Fitting a nanobody to a mixed charged and nonpolar site on a SnoaL-like protein

The chemical problem at this site is that nonpolar side chains lie among acidic and basic ones, so a binder has to cover greasy surface while accommodating charges of both signs. The target is a SnoaL-like domain-containing protein from a Verrucomicrobiota bacterium, and the binder is a nanobody (VHH). Every structure and binding effect described here is computed, not measured.

Target sequence, possibly one domain of the protein: MNEDAALSMLLRNLKHDQVYAKRISLDCVTFDTEEKTNAYFQFALRENHTAKCGGDPDTSPIVDRYRVYRASGKIEWLNAVEDNWQPYNRSRIK

Starting nanobody: DVQLVESGGGLVQPGGSLRLSCAASESLSSDSVLAWYRQGPGEQRELVAVILSDDFIIYADSVKGRFTISRDNAKNMVYLLMSNLRPEDTAVYYCNRLIGGPWGQGTQVTVSS

Predicted starting complex, target first:
């Protein structure tokens, strides 16, 4: 799958699972591709600090990082506390 | 890379409707993730609506129920149908891929008596 399809799969899962419902609206999040490999796309989600979304307009903190695998469509989440990649699981991210 | 050109902006009264169009220079893939953004005077560009590869849609809370994003891949077009317009919807409107791509000139929407 290409980058846009991978992003689409990630966003559908995040929206359907309401991963950020108590934390940040998805329309206040920006998406960057940090890495493209033969195996996966790695996306960074950042807070978009605008007048509507709030926060310091000079900063854009990381919300989370994800990998979407090209062949399988598997999603991994970076557990920043443990510093390891884990299978996507909405109960673990909250 | 696909170039996107916005049109259809104008002056409209509060409560009015307007349809914005976005023309792509090449065929839009069904995989494309496309978005409308807007930028008001002295403000940062903000997301308005996203249409995902399978036509799943995400709207900003401020426009939900009033705006409709759609696409016609046969015509290489993306649309934003705006209804019940308010003065705070006044902005330059842009379309782009959600991740990356050059910004067009945008199309001005002004909601005023």
């Amino acid at each position: 799958m290409n980058e846009d399809a991978a992003l689409s799969m990630l966003l559908r899962n995040l929206k359907h699972d309401q991963v950020y419902a108590k934390r940040i609206s998805l329309d206040c999040v920006t998406f960057d591709t940090e890495e493209k490999t033969n195996a996966y796309f790695q996306f960074a989600l950042r807070e978009n600090h605008t007048a509507k979304c709030g926060g310091d307009p000079d900063t854009s903190p990381i919300v989370d990082r994800y990998r979407v695998y090209r062949a399988s469509g598997k999603i991994e989440w970076l557990n920043a506390v443990e510093d390891n990649w884990q299978p996507y699981n909405r109960s673990r991210i909250k | 890379d696909v170039q996107l050109v916005e049109s259809g902006g104008g002056l409209v009264q509060p409560g009015g409707s307007l349809r914005l169009s976005c023309a792509a220079s090449e065929s839009l893939s069904s995989d494309s993730v496309l978005a409308w953004y807007r930028q008001g005077p002295g403000e940062q560009r903000e997301l308005v609506a996203v249409i995902l590869s399978d036509d799943f849609i995400i709207y900003a809370d401020s426009v939900k129920g009033r705006f409709t994003i759609s696409r016609d891949n046969a015509k290489n077009m993306v649309y934003l149908l705006m209804s019940n317009l308010r003065p705070e919807d006044t902005a330059v409107y842009y379309c782009n891929r959600l991740i990356g791509g050059p910004w067009g000139q945008g199309t001005q929407v002004t909601v005023s008596s």

Numbering runs sequentially along each chain, with no antibody scheme. At the start, binder D31 and V33 in CDR1 meet target N2, D4 and A5, while CDR2 lies along the target's helical S8, L11, R12 and K15. In CDR3, R97 forms a salt bridge with target D4, and L98 and I99 rest against target L7 and F31. Each step mutates the working design, meaning the best nanobody so far.

Step 1 is I99->T in CDR3, and predicted affinity falls. Isoleucine sits against target L7, F31 and F43, whereas threonine contacts target E3 and hydrogen bonds to D4. Binder D31 also loses its hydrogen bond to target N2. A new polar contact is apparently poor compensation for leaving the hydrophobic cluster.

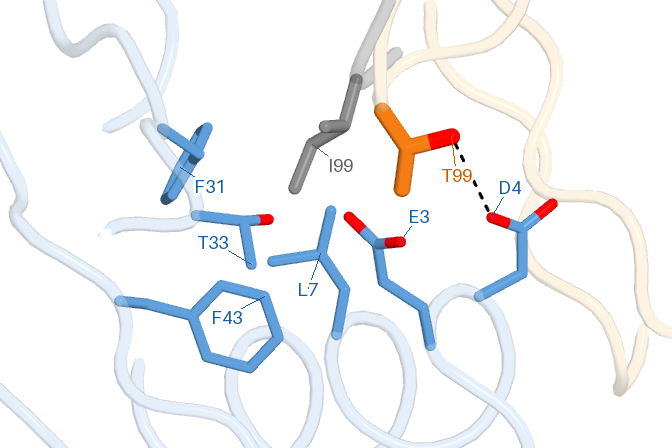
I99->T with target E3, D4, L7, F31, T33 and F43, showing the old side chain in gray, the new one in orange and target residues in blue. These views use one predicted model apiece and draw its polar contacts as dashes; the discussion ignores those that don't recur across predictions.

Step 2, S32->A in CDR1, leaves predicted affinity about the same. Either side chain only grazes target D4, so the hydroxyl seems to contribute little. Binder I99 trades target F31 and F43 for E3 without an evident penalty, a caution against reading too much into any one contact. The starting sequence remains the working design.

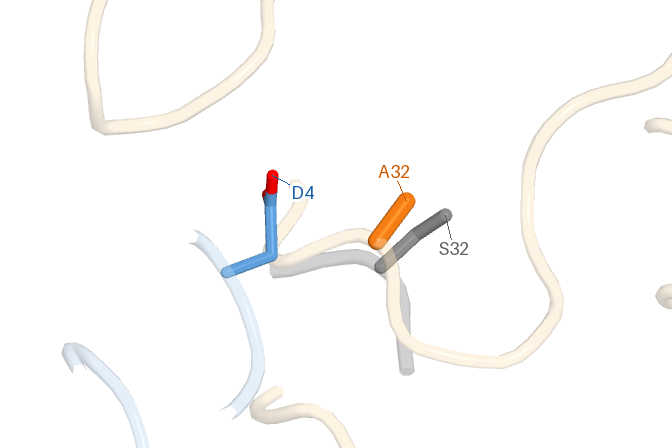
S32->A beside target D4.

Step 3 makes S53->Q in CDR2, which is expected to help. Serine hydrogen bonds to target S8 through both backbone and side chain. Glutamine keeps only the backbone bond, and binder D31 loses its bond to target N2, so the contacts do not explain the gain. Q53 enters the working design.

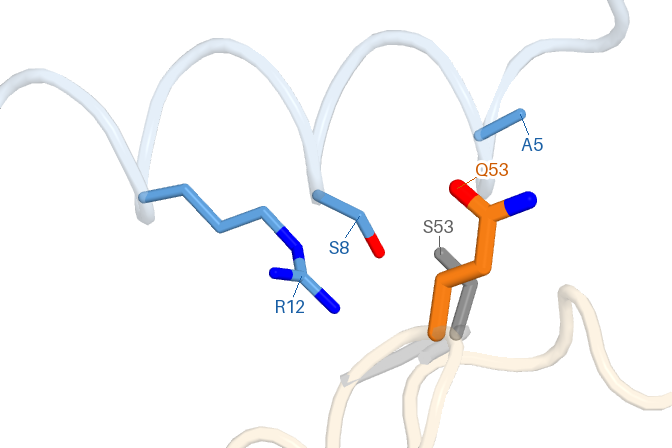
S53->Q with target A5, S8 and R12.

Step 4, D31->F + S32->N in CDR1, is inferior by the score. The new phenylalanine gives up aspartate's contact with target A5 and only brushes D4, while position 32 stays peripheral. Contact with target L11 passes from binder L52 to L98. The ring seems to find little to cover, though neither mutation can be blamed separately.

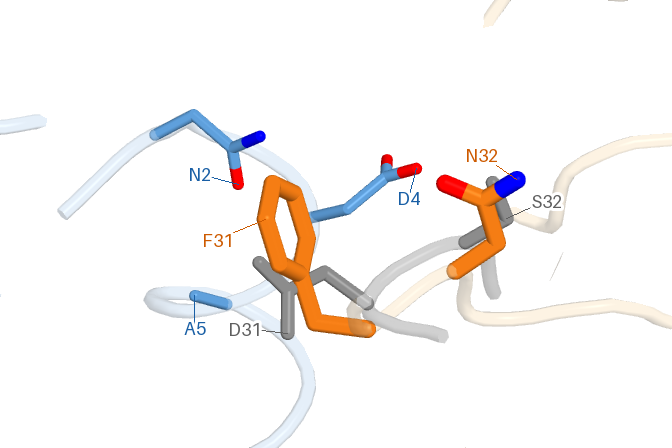
D31->F + S32->N with target N2, D4 and A5.

In step 5, D54->K reverses a CDR2 charge, and predicted affinity falls. D54 pairs with target R12 in the starting model, but by now has no stable contact, and lysine has none either. Binder V33 moves from target D4 to L11. A positive charge in the loop facing target R12 and K15 may be unfavorable, but no direct contact shows this.

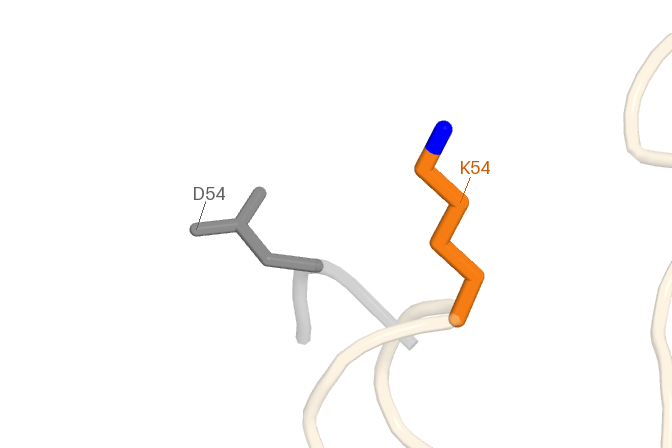
D54->K, with the old binder laid onto the new pose and no target residue close enough to draw.

Step 6 combines Q53->I + I58->V in CDR2 and is expected to hurt badly. Beforehand, Q53 bonds through its backbone to target S8, and I58 lightly touches target L11 and L26. The variant cannot be placed reliably on the target, so there are no new contacts to interpret.

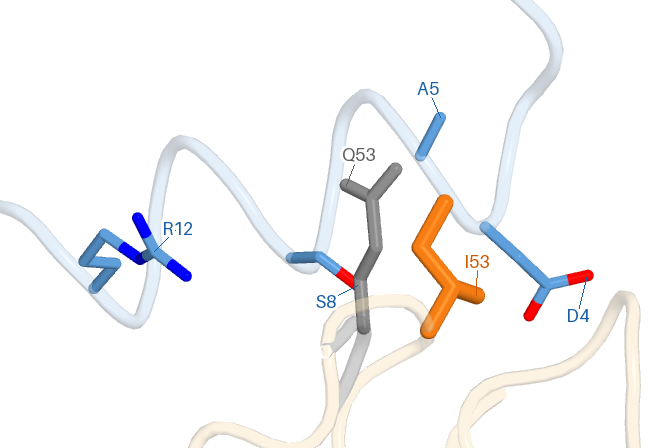
Q53->I with target D4, A5, S8 and R12.

Step 7 tries D31->L alone, and predicted affinity drops. Like phenylalanine earlier, leucine loses the contact with target A5 and scarcely reaches D4. Binder V33 also stops packing against target D4, although L52 picks up target R12. This polar end of the site seems to offer a hydrophobic side chain little burial.

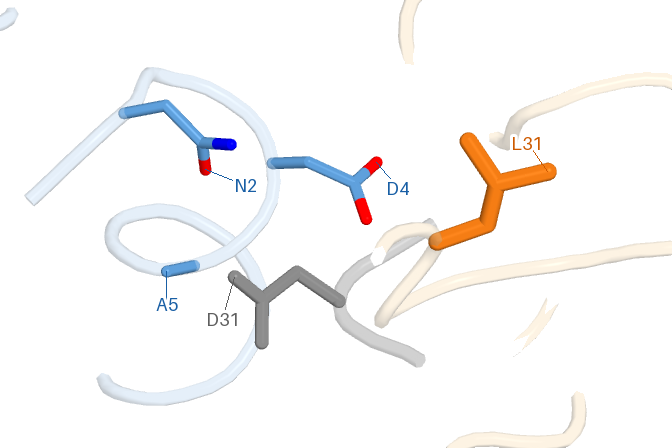
D31->L with target N2, D4 and A5.

Step 8, the conservative D31->E, is also inferior by the score. Glutamate preserves both the charge and the contact with target A5, but binder V33 loses its backbone hydrogen bond and packing with target D4. Added CDR2 contacts along the helix do not rescue it. Charge alone is evidently insufficient, and aspartate's shorter reach may matter.

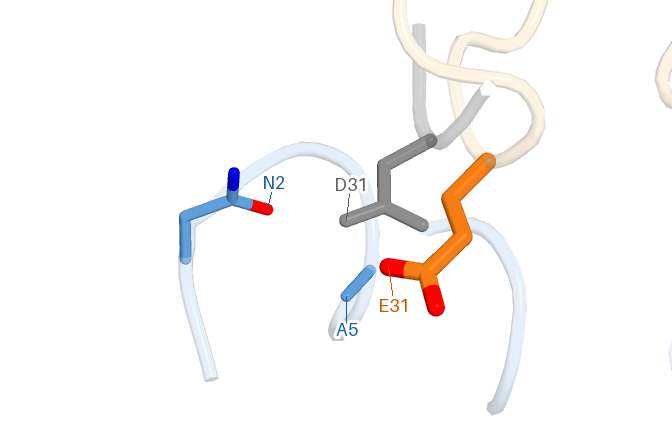
D31->E with target N2 and A5.

With step 9, Q53->S + I58->L, predicted affinity falls. The restored serine hydrogen bonds to target R12 instead of S8, and leucine settles against target K15 and L26. Elsewhere, binder V33 leaves target D4 and L52 leaves target L11. Undoing step 3 plausibly contributes, but the leucine's own effect is unresolved.

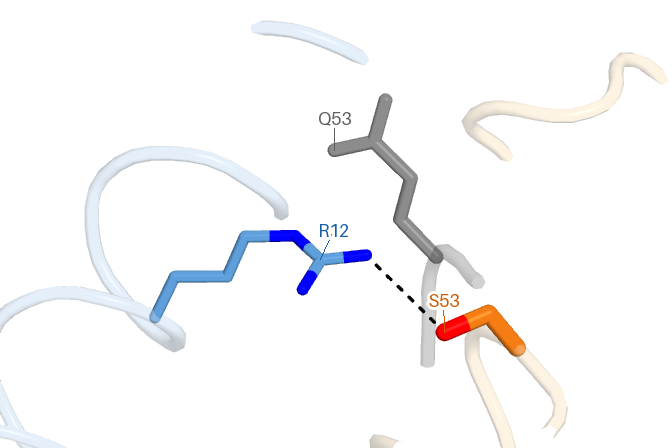
Q53->S with target R12, the old binder laid onto the new pose.

Step 10, D31->I + V33->L in CDR1, is far inferior by the score. Isoleucine loses the contact with target A5. Leucine adds target S8 to valine's contacts with D4 and L7, but lacks the backbone hydrogen bond to D4. The added nonpolar bulk may seat the loop less well, even though position 33 touches more of the helix.

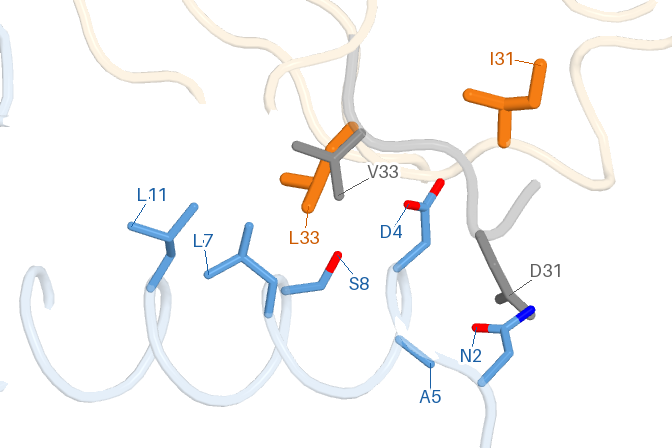
D31->I + V33->L with target N2, D4, A5, L7, S8 and L11.

Step 11 pairs S32->P + R97->I, and predicted affinity falls sharply. R97 in CDR3 supplies the salt bridge to target D4, which isoleucine cannot make, while proline constrains the CDR1 backbone at a position with little target contact. Either could be damaging, and the variant yields no dependable binding geometry to inspect.

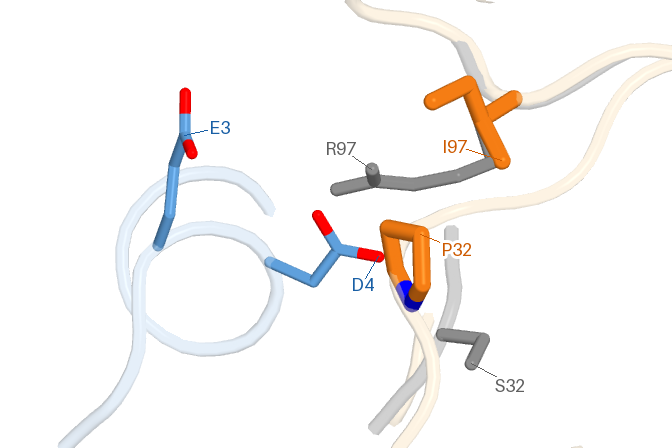
S32->P + R97->I with target E3 and D4, the variant laid onto the earlier design's pose.

Step 12, F56->Q in CDR2, is expected to hurt. Phenylalanine lies against target R12 and K15, while glutamine retains only R12. Arginine and lysine have long hydrocarbon stems beneath their charged tips, and an aromatic ring probably covers these better than a flexible amide does.

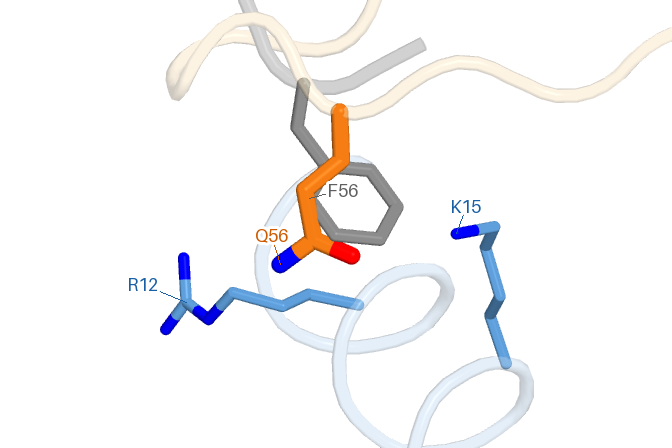
F56->Q with target R12 and K15.

Step 13 introduces D31->Y + V33->F, with a large fall in predicted affinity. The original small residues fit close to target D4, A5 and L7, and with both replaced no trustworthy complex emerges. Two aromatic rings may crowd the helix, but that is an inference from their size.

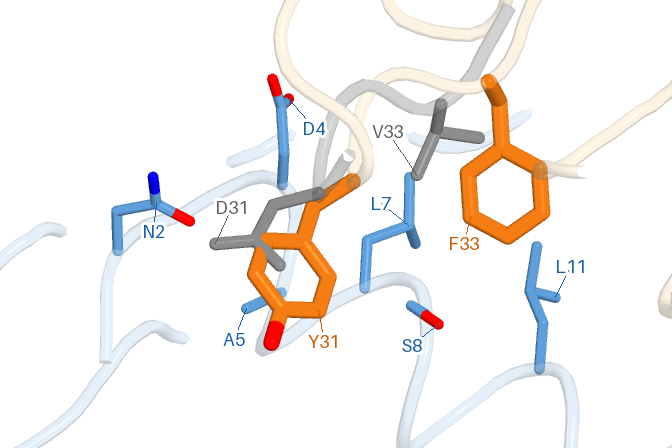
D31->Y + V33->F with target N2, D4, A5, L7, S8 and L11.

Step 14 is V33->N, which is inferior by the score. Asparagine hydrogen bonds to both the backbone and side chain of target D4, yet loses valine's contact with target L7. Binder D31 also comes off target A5. The amide must shed water to make those bonds, and they probably do not repay the lost nonpolar packing.

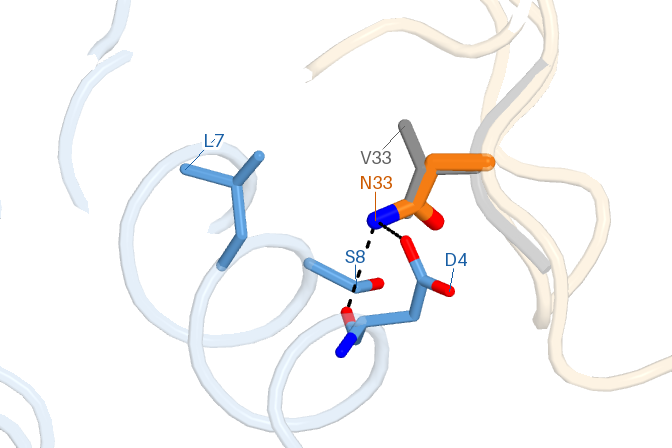
V33->N with target D4, L7 and S8.

Step 15, Q53->H + L98->F, is expected to hurt greatly. Histidine bonds to target R12 in place of S8. In CDR3, phenylalanine keeps target F31 but exchanges L7 for L11, and binder V33 loses its hold on target D4. The pattern suggests a shift along the helix, which either mutation could cause.

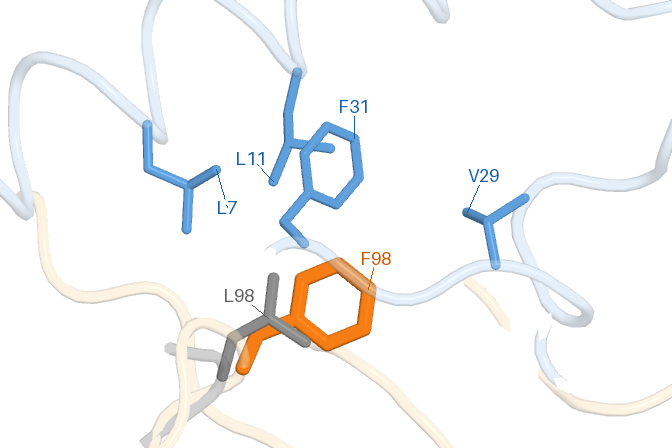
L98->F with target L7, L11, V29 and F31.

At step 16, I99->F sends predicted affinity steeply down. In the working design, isoleucine nestles among target L7, F31, D32 and F43, whereas the phenylalanine variant has no reliably modelled placement. Taken with the threonine result, this suggests that the spot needs a nonpolar side chain but has limited room for a rigid ring.

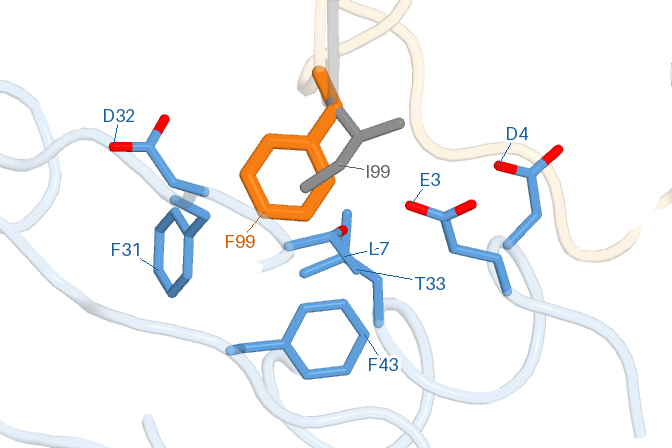
I99->F with target E3, D4, L7, F31, D32, T33 and F43.

Step 17, V33->I + L98->F, is markedly inferior by the score. Isoleucine adds target S8 but loses the backbone bond to D4. Phenylalanine adds target L11 to L7 and F31, while binder I99 loses target F31. New backbone bonds from binder I57 and D61 do not offset the large drop. Both variants containing F98 fare very poorly, suggesting crowding, although that mutation is not isolated.

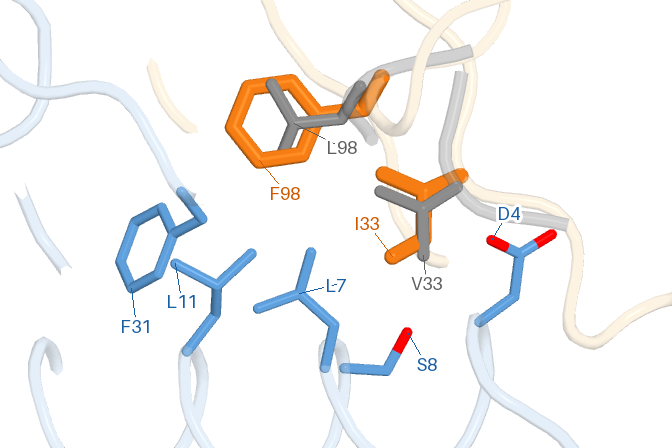
V33->I + L98->F with target D4, L7, S8, L11 and F31.

Step 18 is L52->I in CDR2, and predicted affinity rises. Leucine contacts target S8 and L11, while isoleucine contacts S8 and R12. Binder V33 and F56 take over target L11, and binder D55 gains a salt bridge to R12. Moving the side chain's branch point seems to reseat the loop favorably, even though V33 lets go of target D4. I52 is carried forward.

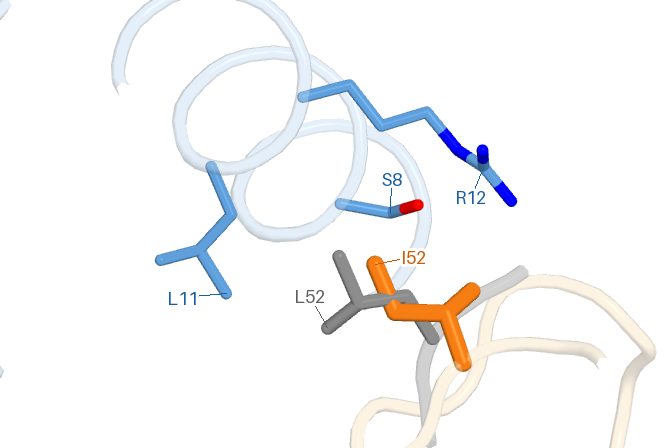
L52->I with target S8, L11 and R12.

Step 19, S32->A + I58->E, is superior by the score, and both mutations are kept. By now I58 rests against target K15 and L26. Glutamate gives up L26, stays against K15 and adds a salt bridge to it, while alanine still only skims target D4. In the framework, binder R45 gains a backbone bond to target N48, and E46 replaces L47 against target D27 despite the like charges. The salt bridge is the likeliest benefit, since S32->A alone is neutral in step 2, albeit in an earlier background.

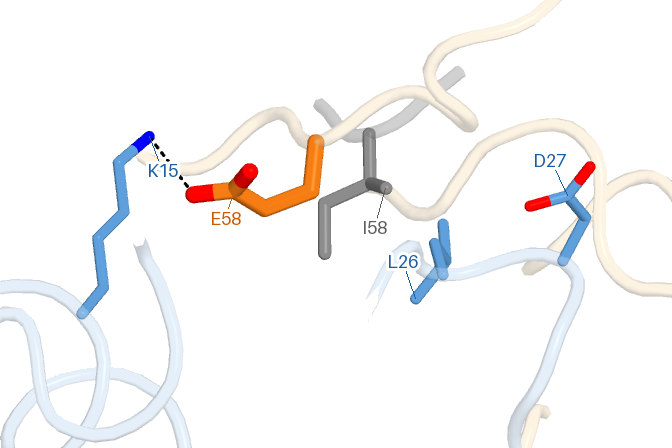
I58->E with target K15, L26 and D27.

The best design overall carries S32->A + L52->I + S53->Q + I58->E. It is far superior to the start by the score, and its interface is predicted with confidence.

Final nanobody: DVQLVESGGGLVQPGGSLRLSCAASESLSSDAVLAWYRQGPGEQRELVAVIIQDDFIEYADSVKGRFTISRDNAKNMVYLLMSNLRPEDTAVYYCNRLIGGPWGQGTQVTVSS

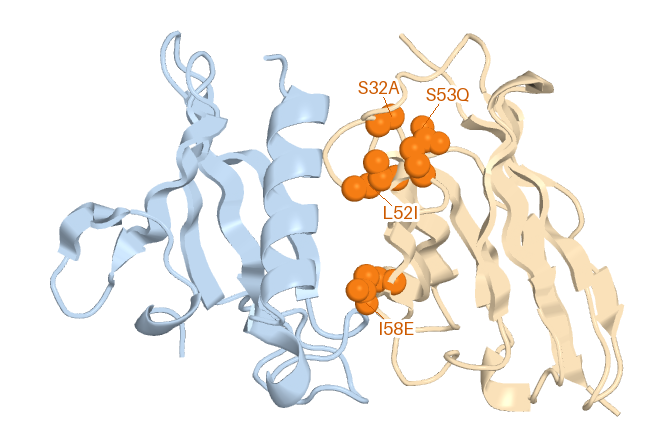
The whole final complex, with the target pale blue, the binder pale orange and side chains that differ from the start as orange spheres.

For this target, the predictions favor medium-sized aliphatic side chains at the center: binder L98 and I99 on target L7 and F31, with I99 also reaching F43, and a compact V33 against the helix. Around them they favor complementary charges, with binder R97 facing target D4, D55 facing R12 and E58 facing K15. Along the helix, they prefer a short aspartate at binder position 31, isoleucine at 52 and an aromatic ring at 56, plus glutamine at 53 for reasons the contacts leave unclear. Framework contacts with the target's loops complete the modelled interface but are untested by mutation.

The changes to avoid, by these predictions, are polar replacements at binder 33, 56 or 99, lysine at 54, and longer or greasier residues at 31. A ring at 99 is strongly disfavored, as are the combinations that enlarge 33 or 98 or remove R97. Extra contacts alone are a poor guide here, since several variants gain them while predicted affinity falls.